Review of an antibody Fv against a Burkholderiaceae helix-turn-helix regulator

The Fv covered a largely basic surface on a helix-turn-helix transcriptional regulator from Burkholderiaceae. An arginine-rich stretch of loop and strand formed one side of the site, and helices presenting histidine, tyrosine and lysine formed the other. Every structure and binding outcome here was predicted from a modeled interface, not measured.

Target sequence: MPEIANTAKSGTPDVDPIFLAHEVCQMLKIGKTTLYKLGKSKELQSFRVTARIRAWRLSAIQAYLASKEAQ

Starting Fv: VH: QVQLKESGPGLVAPSQSLSITCTVSGFSLTSYQVHWVRQPPGKGLEWLGVIDQFDDPAYNSALMSRVSISKDNSKSQVFLKMKSLQTDDTAMYYCARDYEDDSRFIVEYDYWGQGTSVTVSS VL: QAVVTQESALTTSPGETVTLTCRSSTGAVTTFDFANWVQEKPDHLFTGLIGGTIHRVPGVPARFSGSLIGDKAALTITGAQTEDEAIYFCALETGSDLVFGGGTKLTVL

Predicted starting complex, target first:
Amino acid sequence: MPEIANTAKSGTPDVDPIFLAHEVCQMLKIGKTTLYKLGKSKELQSFRVTARIRAWRLSAIQAYLASKEAQ
Amino acid sequence: QVQLKESGPGLVAPSQSLSITCTVSGFSLTSYQVHWVRQPPGKGLEWLGVIDQFDDPAYNSALMSRVSISKDNSKSQVFLKMKSLQTDDTAMYYCARDYEDDSRFIVEYDYWGQGTSVTVSS
Amino acid sequence: QAVVTQESALTTSPGETVTLTCRSSTGAVTTFDFANWVQEKPDHLFTGLIGGTIHRVPGVPARFSGSLIGDKAALTITGAQTEDEAIYFCALETGSDLVFGGGTKLTVL
């Protein structure tokens, strides 16, 4: 299973699931080096799930794609 | 070959600030995370924080008001700064490389520096 | 901040199997605590052994293995050797922090 949708949480609508770095790379067909550059440039926002692991919300991925389609 | 080496002031007066540099070789700071860890004499390890591939630090919540981590990717250097030092900040200070592979839920320390001794005394 | 607890000291003999444990004050240790094991030998020589609970760092001898046993993370040395005499620290990610245990001094007689 190359793509994994996040499990819905009680009390929170599951309308904005999160993805891990390898999943985002698969979705966007990019390597991790490019993913890091996009994060550093603030073009693709992420957040820490732990001190050492990051995740991306679907809405952030969609905003990035929308920004590229407008160009 | 992967190496990390800490360089610091050795001796610091109470209430002053500490600056330590970790110089790395054999890998790029744009591809790995680096942690700062300290060990007071005769005691265990205390995590200070990490700086990741996004140049974004995270800190030990007990120390975050006093700790700052930054880096210069082009110089292969990671910086630790601590303010308001007291005698109980006396320790060996280490930087360590963190390999991560989120597809396998792996985060691991693989290489450590030799450490640098910092003594805080009047 | 969570407290991570390890045995303070253990004694074993060459060829024996010994297991070190790592407990969290916040509850059972799971794979999402990302247990790490680190070895300290004389003159502050630190070597990573295990990360992600079970993954052996490349170059670490096969006698070292990581696992979850009950509510704890565990480091097992199968066929301990005299050079395994060292202090072993575990680390867990608890909340947004990474917390080391107090370390286990392993004596190999």

HC and LC mark the binder's heavy and light chains, each numbered sequentially, and residues without a chain label belong to the target. At the start, HC CDR-H2 set aspartates against Lys40, Arg48 and Arg54, while HC CDR-H3 reached Leu20, Ala21, His22 and Lys32. Both chains met around Arg52. Each candidate was built on, and compared with, the best design so far, called the incumbent.

1. HC P57R replaced a CDR-H2 proline that only grazed Arg48. Predicted binding was greatly reduced, and the starting design remained the incumbent. No reliable pose emerged, but the arginine may have been repelled by Arg48, or the loop may have needed proline's rigidity.

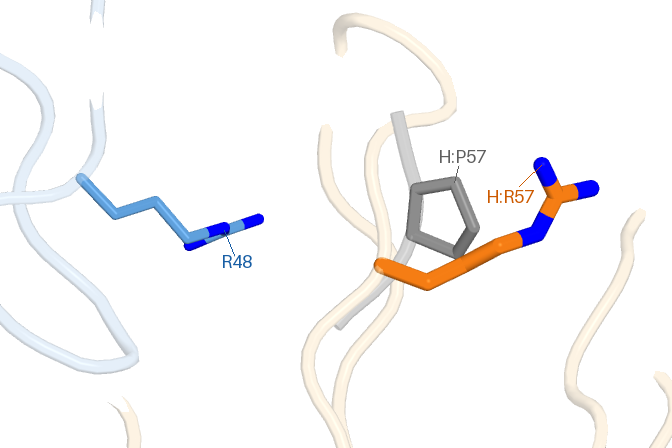
HC P57R is shown near target Arg48, with the old side chain gray, the new one orange and the target blue. These views use one predicted model apiece and draw its polar contacts as dashes; the discussion ignores those that don't recur across predictions.

2. HC F54P and HC D102L came together. HC Phe54 had rested against Tyr36, Gly39, Arg54 and Trp56. HC Asp102 had touched Leu20, hydrogen-bonded to His22 and the Ala21 and His22 backbone, and paired with Lys32. The combination was computed to be strongly unfavorable. The complex could not be placed with confidence, and either lost aromatic packing or lost polar bonds could have been responsible.

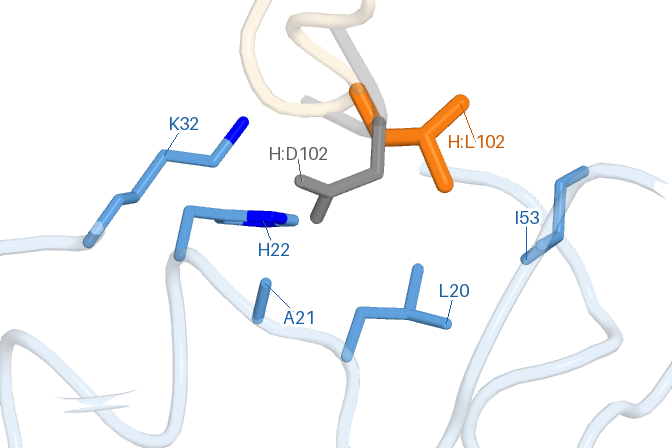
HC D102L is shown with target Leu20, Ala21, His22, Lys32 and Ile53.

3. HC T30A changed a CDR-H1 residue at the edge of Tyr36, and HC V107F changed a CDR-H3 valine lying against Arg52 and Ile53. Predicted binding improved, and both mutations entered the incumbent. Each new residue kept the same neighbors. The larger ring plausibly covered Arg52 and Ile53 more fully, though neither mutation was tested alone.

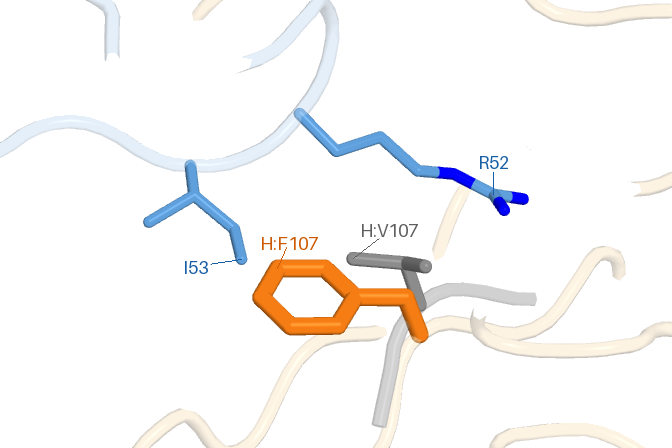
HC V107F is shown with target Arg52 and Ile53.

4. HC Y109F removed the hydroxyl from a CDR-H3 tyrosine that leaned on Arg52. This was expected to enhance affinity and was carried forward. HC Phe109 only brushed Arg52, and LC Leu98 lost its packing there, but the LC Phe34 backbone gained a hydrogen bond to that arginine. Removing the hydroxyl may have let Arg52 settle better between the chains.

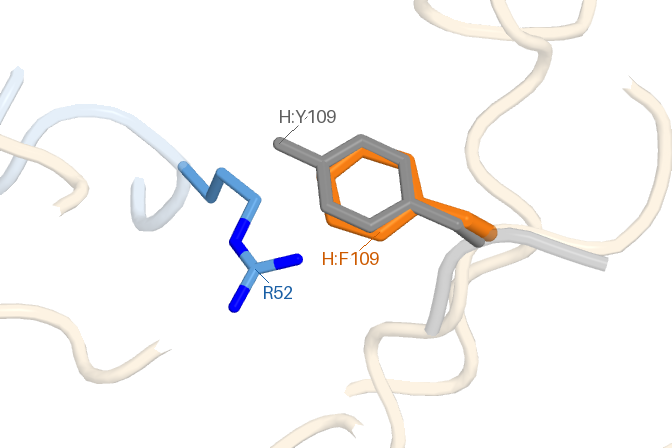
HC Y109F is shown beside target Arg52.

5. This candidate combined HC S31I, HC D102Y and HC F105V. HC Ser31 had skimmed Tyr36, HC Asp102 had bonded to Ala21, His22 and Lys32, and HC Phe105 had covered Leu20. A large loss of affinity was predicted. HC Tyr102 touched Ala21 and hydrogen-bonded to the Arg52 backbone, HC Val105 made only glancing contacts, and the LC Phe34 bond to Arg52 disappeared. The new contacts probably could not replace the aspartate's network and the ring's packing.

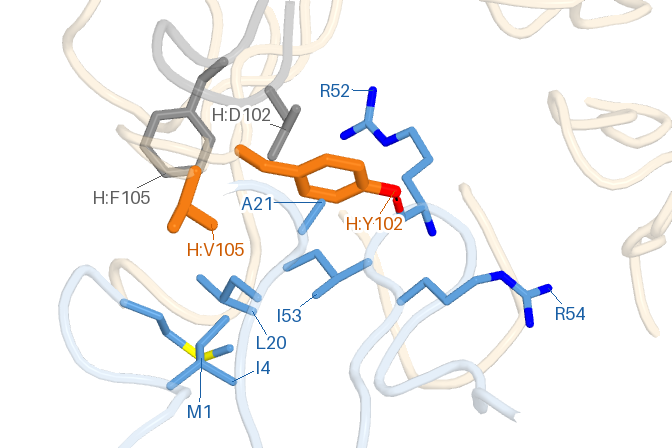
HC D102Y and HC F105V are shown with target residues including Leu20, Ala21, Arg52 and Ile53.

6. LC L98I moved the branch point of a CDR-L3 side chain in marginal contact with Arg52. Predicted binding was essentially unchanged, so the incumbent kept leucine. LC Ile98 packed against Ala51 and Arg52, and HC Phe109 against Arg52, but the LC Phe34 hydrogen bond was lost. These changes may have offset each other.

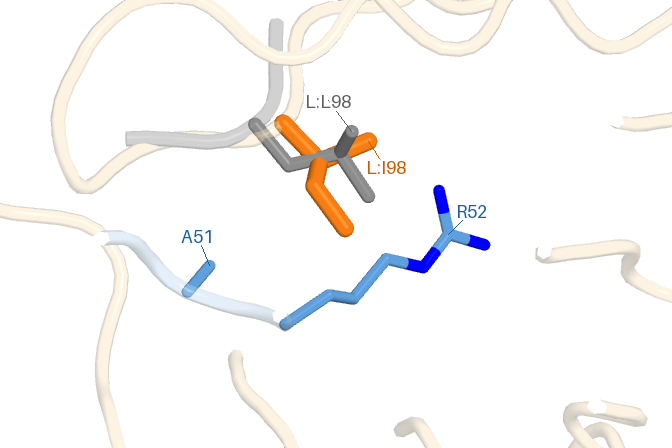
LC L98I is shown with target Ala51 and Arg52.

7. HC D98Q and HC D102I neutralized CDR-H3 aspartates that formed salt bridges with Arg52 and Lys32, respectively. Together they were expected to reduce affinity sharply. HC Gln98 merely lay against Arg52, and HC Ile102 against Leu20. Hydrogen bonds from HC Gln53 to Tyr36 and from LC Glu93 to the Arg52 backbone also vanished. Packing appeared to be a poor substitute for charge pairing on this basic surface.

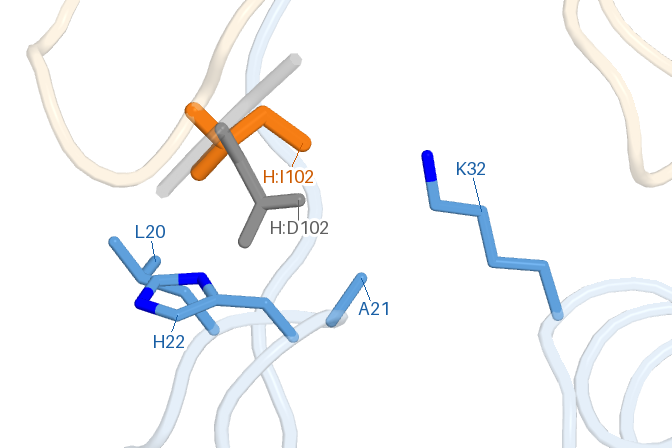
HC D102I is shown with target Leu20, Ala21, His22 and Lys32.

8. HC S31T, HC E100L and LC N36R altered residues with faint contacts: HC Ser31 with Tyr36, HC Glu100 with Tyr36 and Arg52, and LC Asn36 with Arg52. The set was computed to be highly unfavorable and gave no dependable pose. Removing an acid while adding an arginine near Arg52 may have made its pocket less hospitable to positive charge.

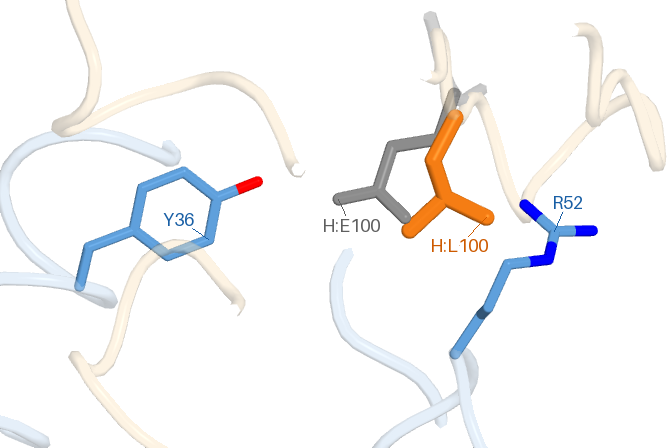
HC E100L is shown with target Tyr36 and Arg52.

9. In CDR-H3, HC D101E lengthened an aspartate just within reach of Lys32, and HC S103R replaced a serine resting on His22. Predicted binding fell far below the incumbent's. The pose was uncertain, but a long, positive side chain might have crowded His22 or been repelled by Lys32. Either mutation could also have disturbed the intervening HC Asp102.

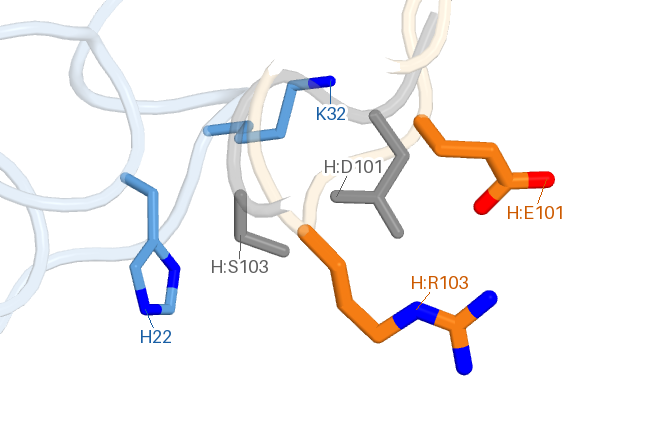
HC S103R and HC D101E are shown with target His22 and Lys32.

10. HC S31W was joined by LC F34I and LC N36Y in CDR-L1. LC Phe34 had covered Ile53 and bonded through its backbone to Arg52, while HC Ser31 and LC Asn36 had grazed Tyr36 and Arg52, respectively. Predicted binding was severely reduced. With no trustworthy pose, lost ring packing and crowding near Arg52 remained only possible causes.

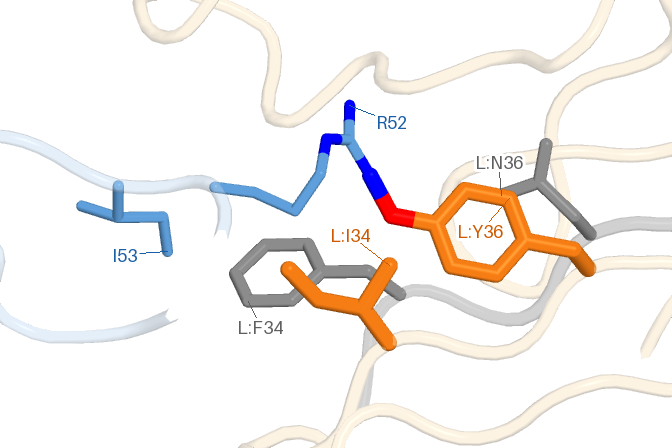
LC F34I and LC N36Y are shown with target Arg52 and Ile53.

11. HC D102Y, LC N36W and LC S96Y put aromatic rings in place of small polar groups. HC Asp102 had engaged Ala21, His22 and Lys32, while LC Asn36 bordered Arg52 and LC Ser96 bordered Ala51. The mutations were expected to reduce affinity greatly. No convincing complex was modeled. As in the other candidates that replaced HC Asp102, losing its polar bonds was a plausible contributor.

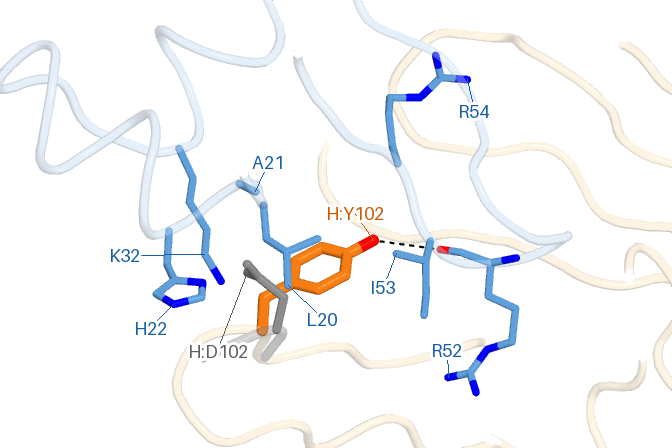
HC D102Y is shown with target residues including Ala21, His22, Lys32 and Arg52.

12. HC D56E, HC P57D and LC G95L were tried together. HC Asp56 had formed salt bridges with Arg48 and Arg54, HC Pro57 had skirted Arg48, and LC Gly95 had lightly touched Thr50 and Ala51. The result was computed to be very unfavorable. HC Glu56 kept the backbone hydrogen bond to Arg48 but no salt bridge, suggesting that side-chain length mattered as well as charge. Gains elsewhere, including a hydrogen bond from HC Glu100 to Tyr36, apparently did not compensate.

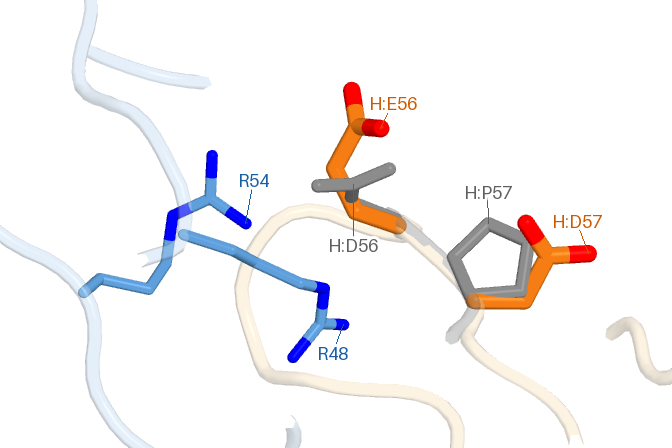
HC D56E and HC P57D are shown with target Arg48 and Arg54.

13. HC A58F enlarged a CDR-H2 alanine set against Arg48, and LC G95R replaced the CDR-L3 glycine beside Thr50 and Ala51. Predicted binding dropped steeply. HC Phe58 reached Ala51 as well as Arg48, but LC Arg95 found no lasting partner. Arg52 lost its salt bridge with LC Glu93, its packing with HC His35 and its bond to LC Phe34. The added bulk or charge may have displaced the target loop.

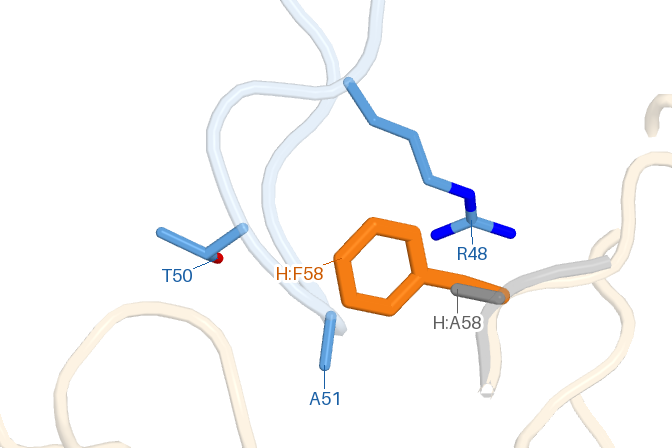
HC A58F is shown with target Arg48, Thr50 and Ala51.

14. LC N36Y, this time alone, replaced the asparagine at the fringe of Arg52. It was computed to be strongly unfavorable, and no reliable pose was found. This mutation could therefore have sufficed to explain candidate 10. Arginine, tyrosine and tryptophan here all accompanied large predicted losses, suggesting little spare room beside Arg52.

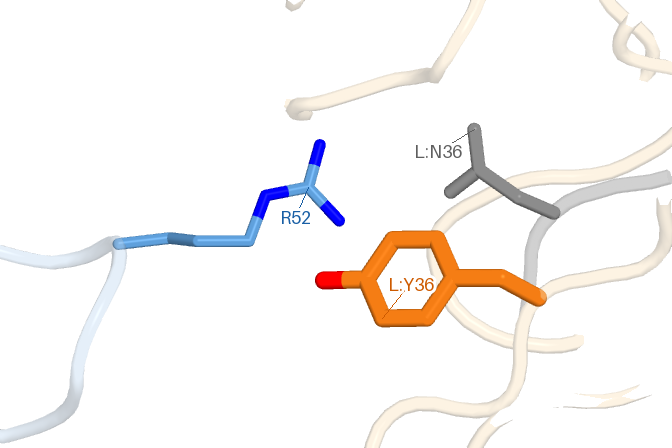
LC N36Y is shown beside target Arg52.

15. HC S28P, LC F32R and LC I54T changed residues in CDR-H1, CDR-L1 and CDR-L2 that had no persistent contact with the target. The set was expected to enhance affinity and became part of the incumbent. The new residues also stayed off the target. LC Glu93 and the LC Gly95 backbone gained hydrogen bonds to the Ala51 backbone, while HC Asp56 lost its packing against Arg54. An indirect adjustment of the loops was possible, but the contacts did not reveal which mutation helped.

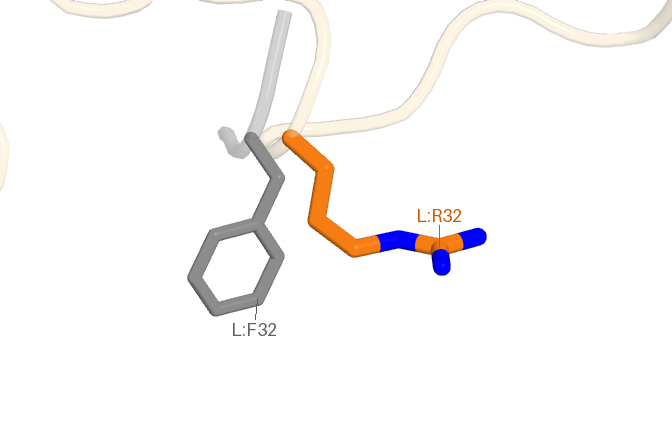
LC F32R is shown with no target residue close enough to draw.

16. HC F109R put a positive side chain in place of the ring that brushed Arg52. Predicted binding was reduced, and the incumbent stood. HC Arg109 made no stable target contact. Although HC Val50 gained packing against Ala51, HC Asp102 lost its hold on Ala21 and the His22 backbone, suggesting that CDR-H3 had shifted.

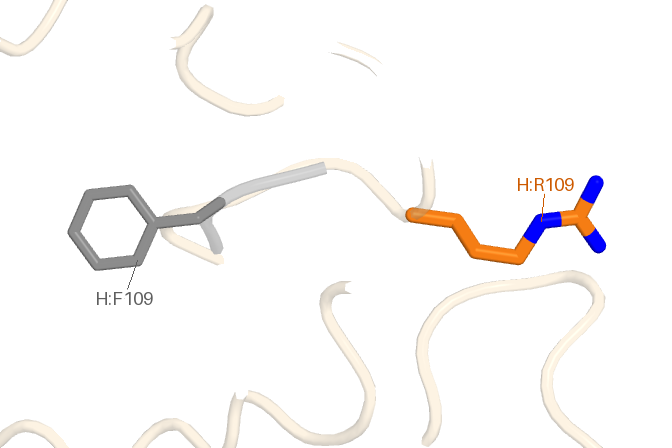
HC F109R is shown with the old binder laid onto the new pose and no target residue near enough to draw.

The best design was candidate 15, which carried HC S28P, T30A, V107F and Y109F with LC F32R and I54T. Its predicted binding was greatly improved over the start, and its interface was modeled with confidence.

Final Fv: VH: QVQLKESGPGLVAPSQSLSITCTVSGFPLASYQVHWVRQPPGKGLEWLGVIDQFDDPAYNSALMSRVSISKDNSKSQVFLKMKSLQTDDTAMYYCARDYEDDSRFIFEFDYWGQGTSVTVSS VL: QAVVTQESALTTSPGETVTLTCRSSTGAVTTRDFANWVQEKPDHLFTGLIGGTTHRVPGVPARFSGSLIGDKAALTITGAQTEDEAIYFCALETGSDLVFGGGTKLTVL

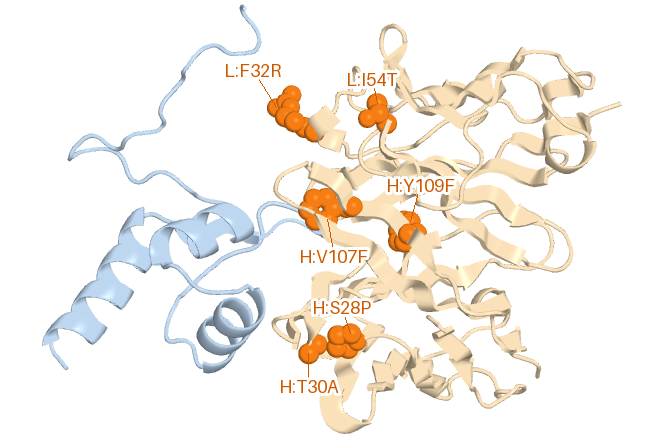
The final complex is shown with the target pale blue, the binder pale orange and the side chains that differ from the start as orange spheres.

Overall, the predictions favored a binder that met this target's positive charges with well-placed acids. HC Asp98 and LC Glu93 paired with Arg52, HC Asp52 and HC Asp56 paired with Arg48 and Arg54, and HC Asp102 joined Lys32 to the site at Ala21 and His22. Every candidate that replaced one of these acids fared far worse, although each carried other mutations too.

Around those charges, the favored design used aromatic packing: HC Phe54 against Tyr36 and Trp56, HC Phe105 against Leu20, HC Phe107 against Arg52 and Ile53, and LC Phe34 against Ile53. At HC position 109, single mutations supported phenylalanine over both tyrosine and arginine.

The predictions argued most clearly against bulk at LC Asn36 and against arginine at HC Pro57. Combined mutations suggested, less firmly, keeping HC Ala58, HC Ser103 and LC Gly95 small. Light contact with the target did not mean that a position was free to change, particularly next to the acids holding Arg48 and Arg52.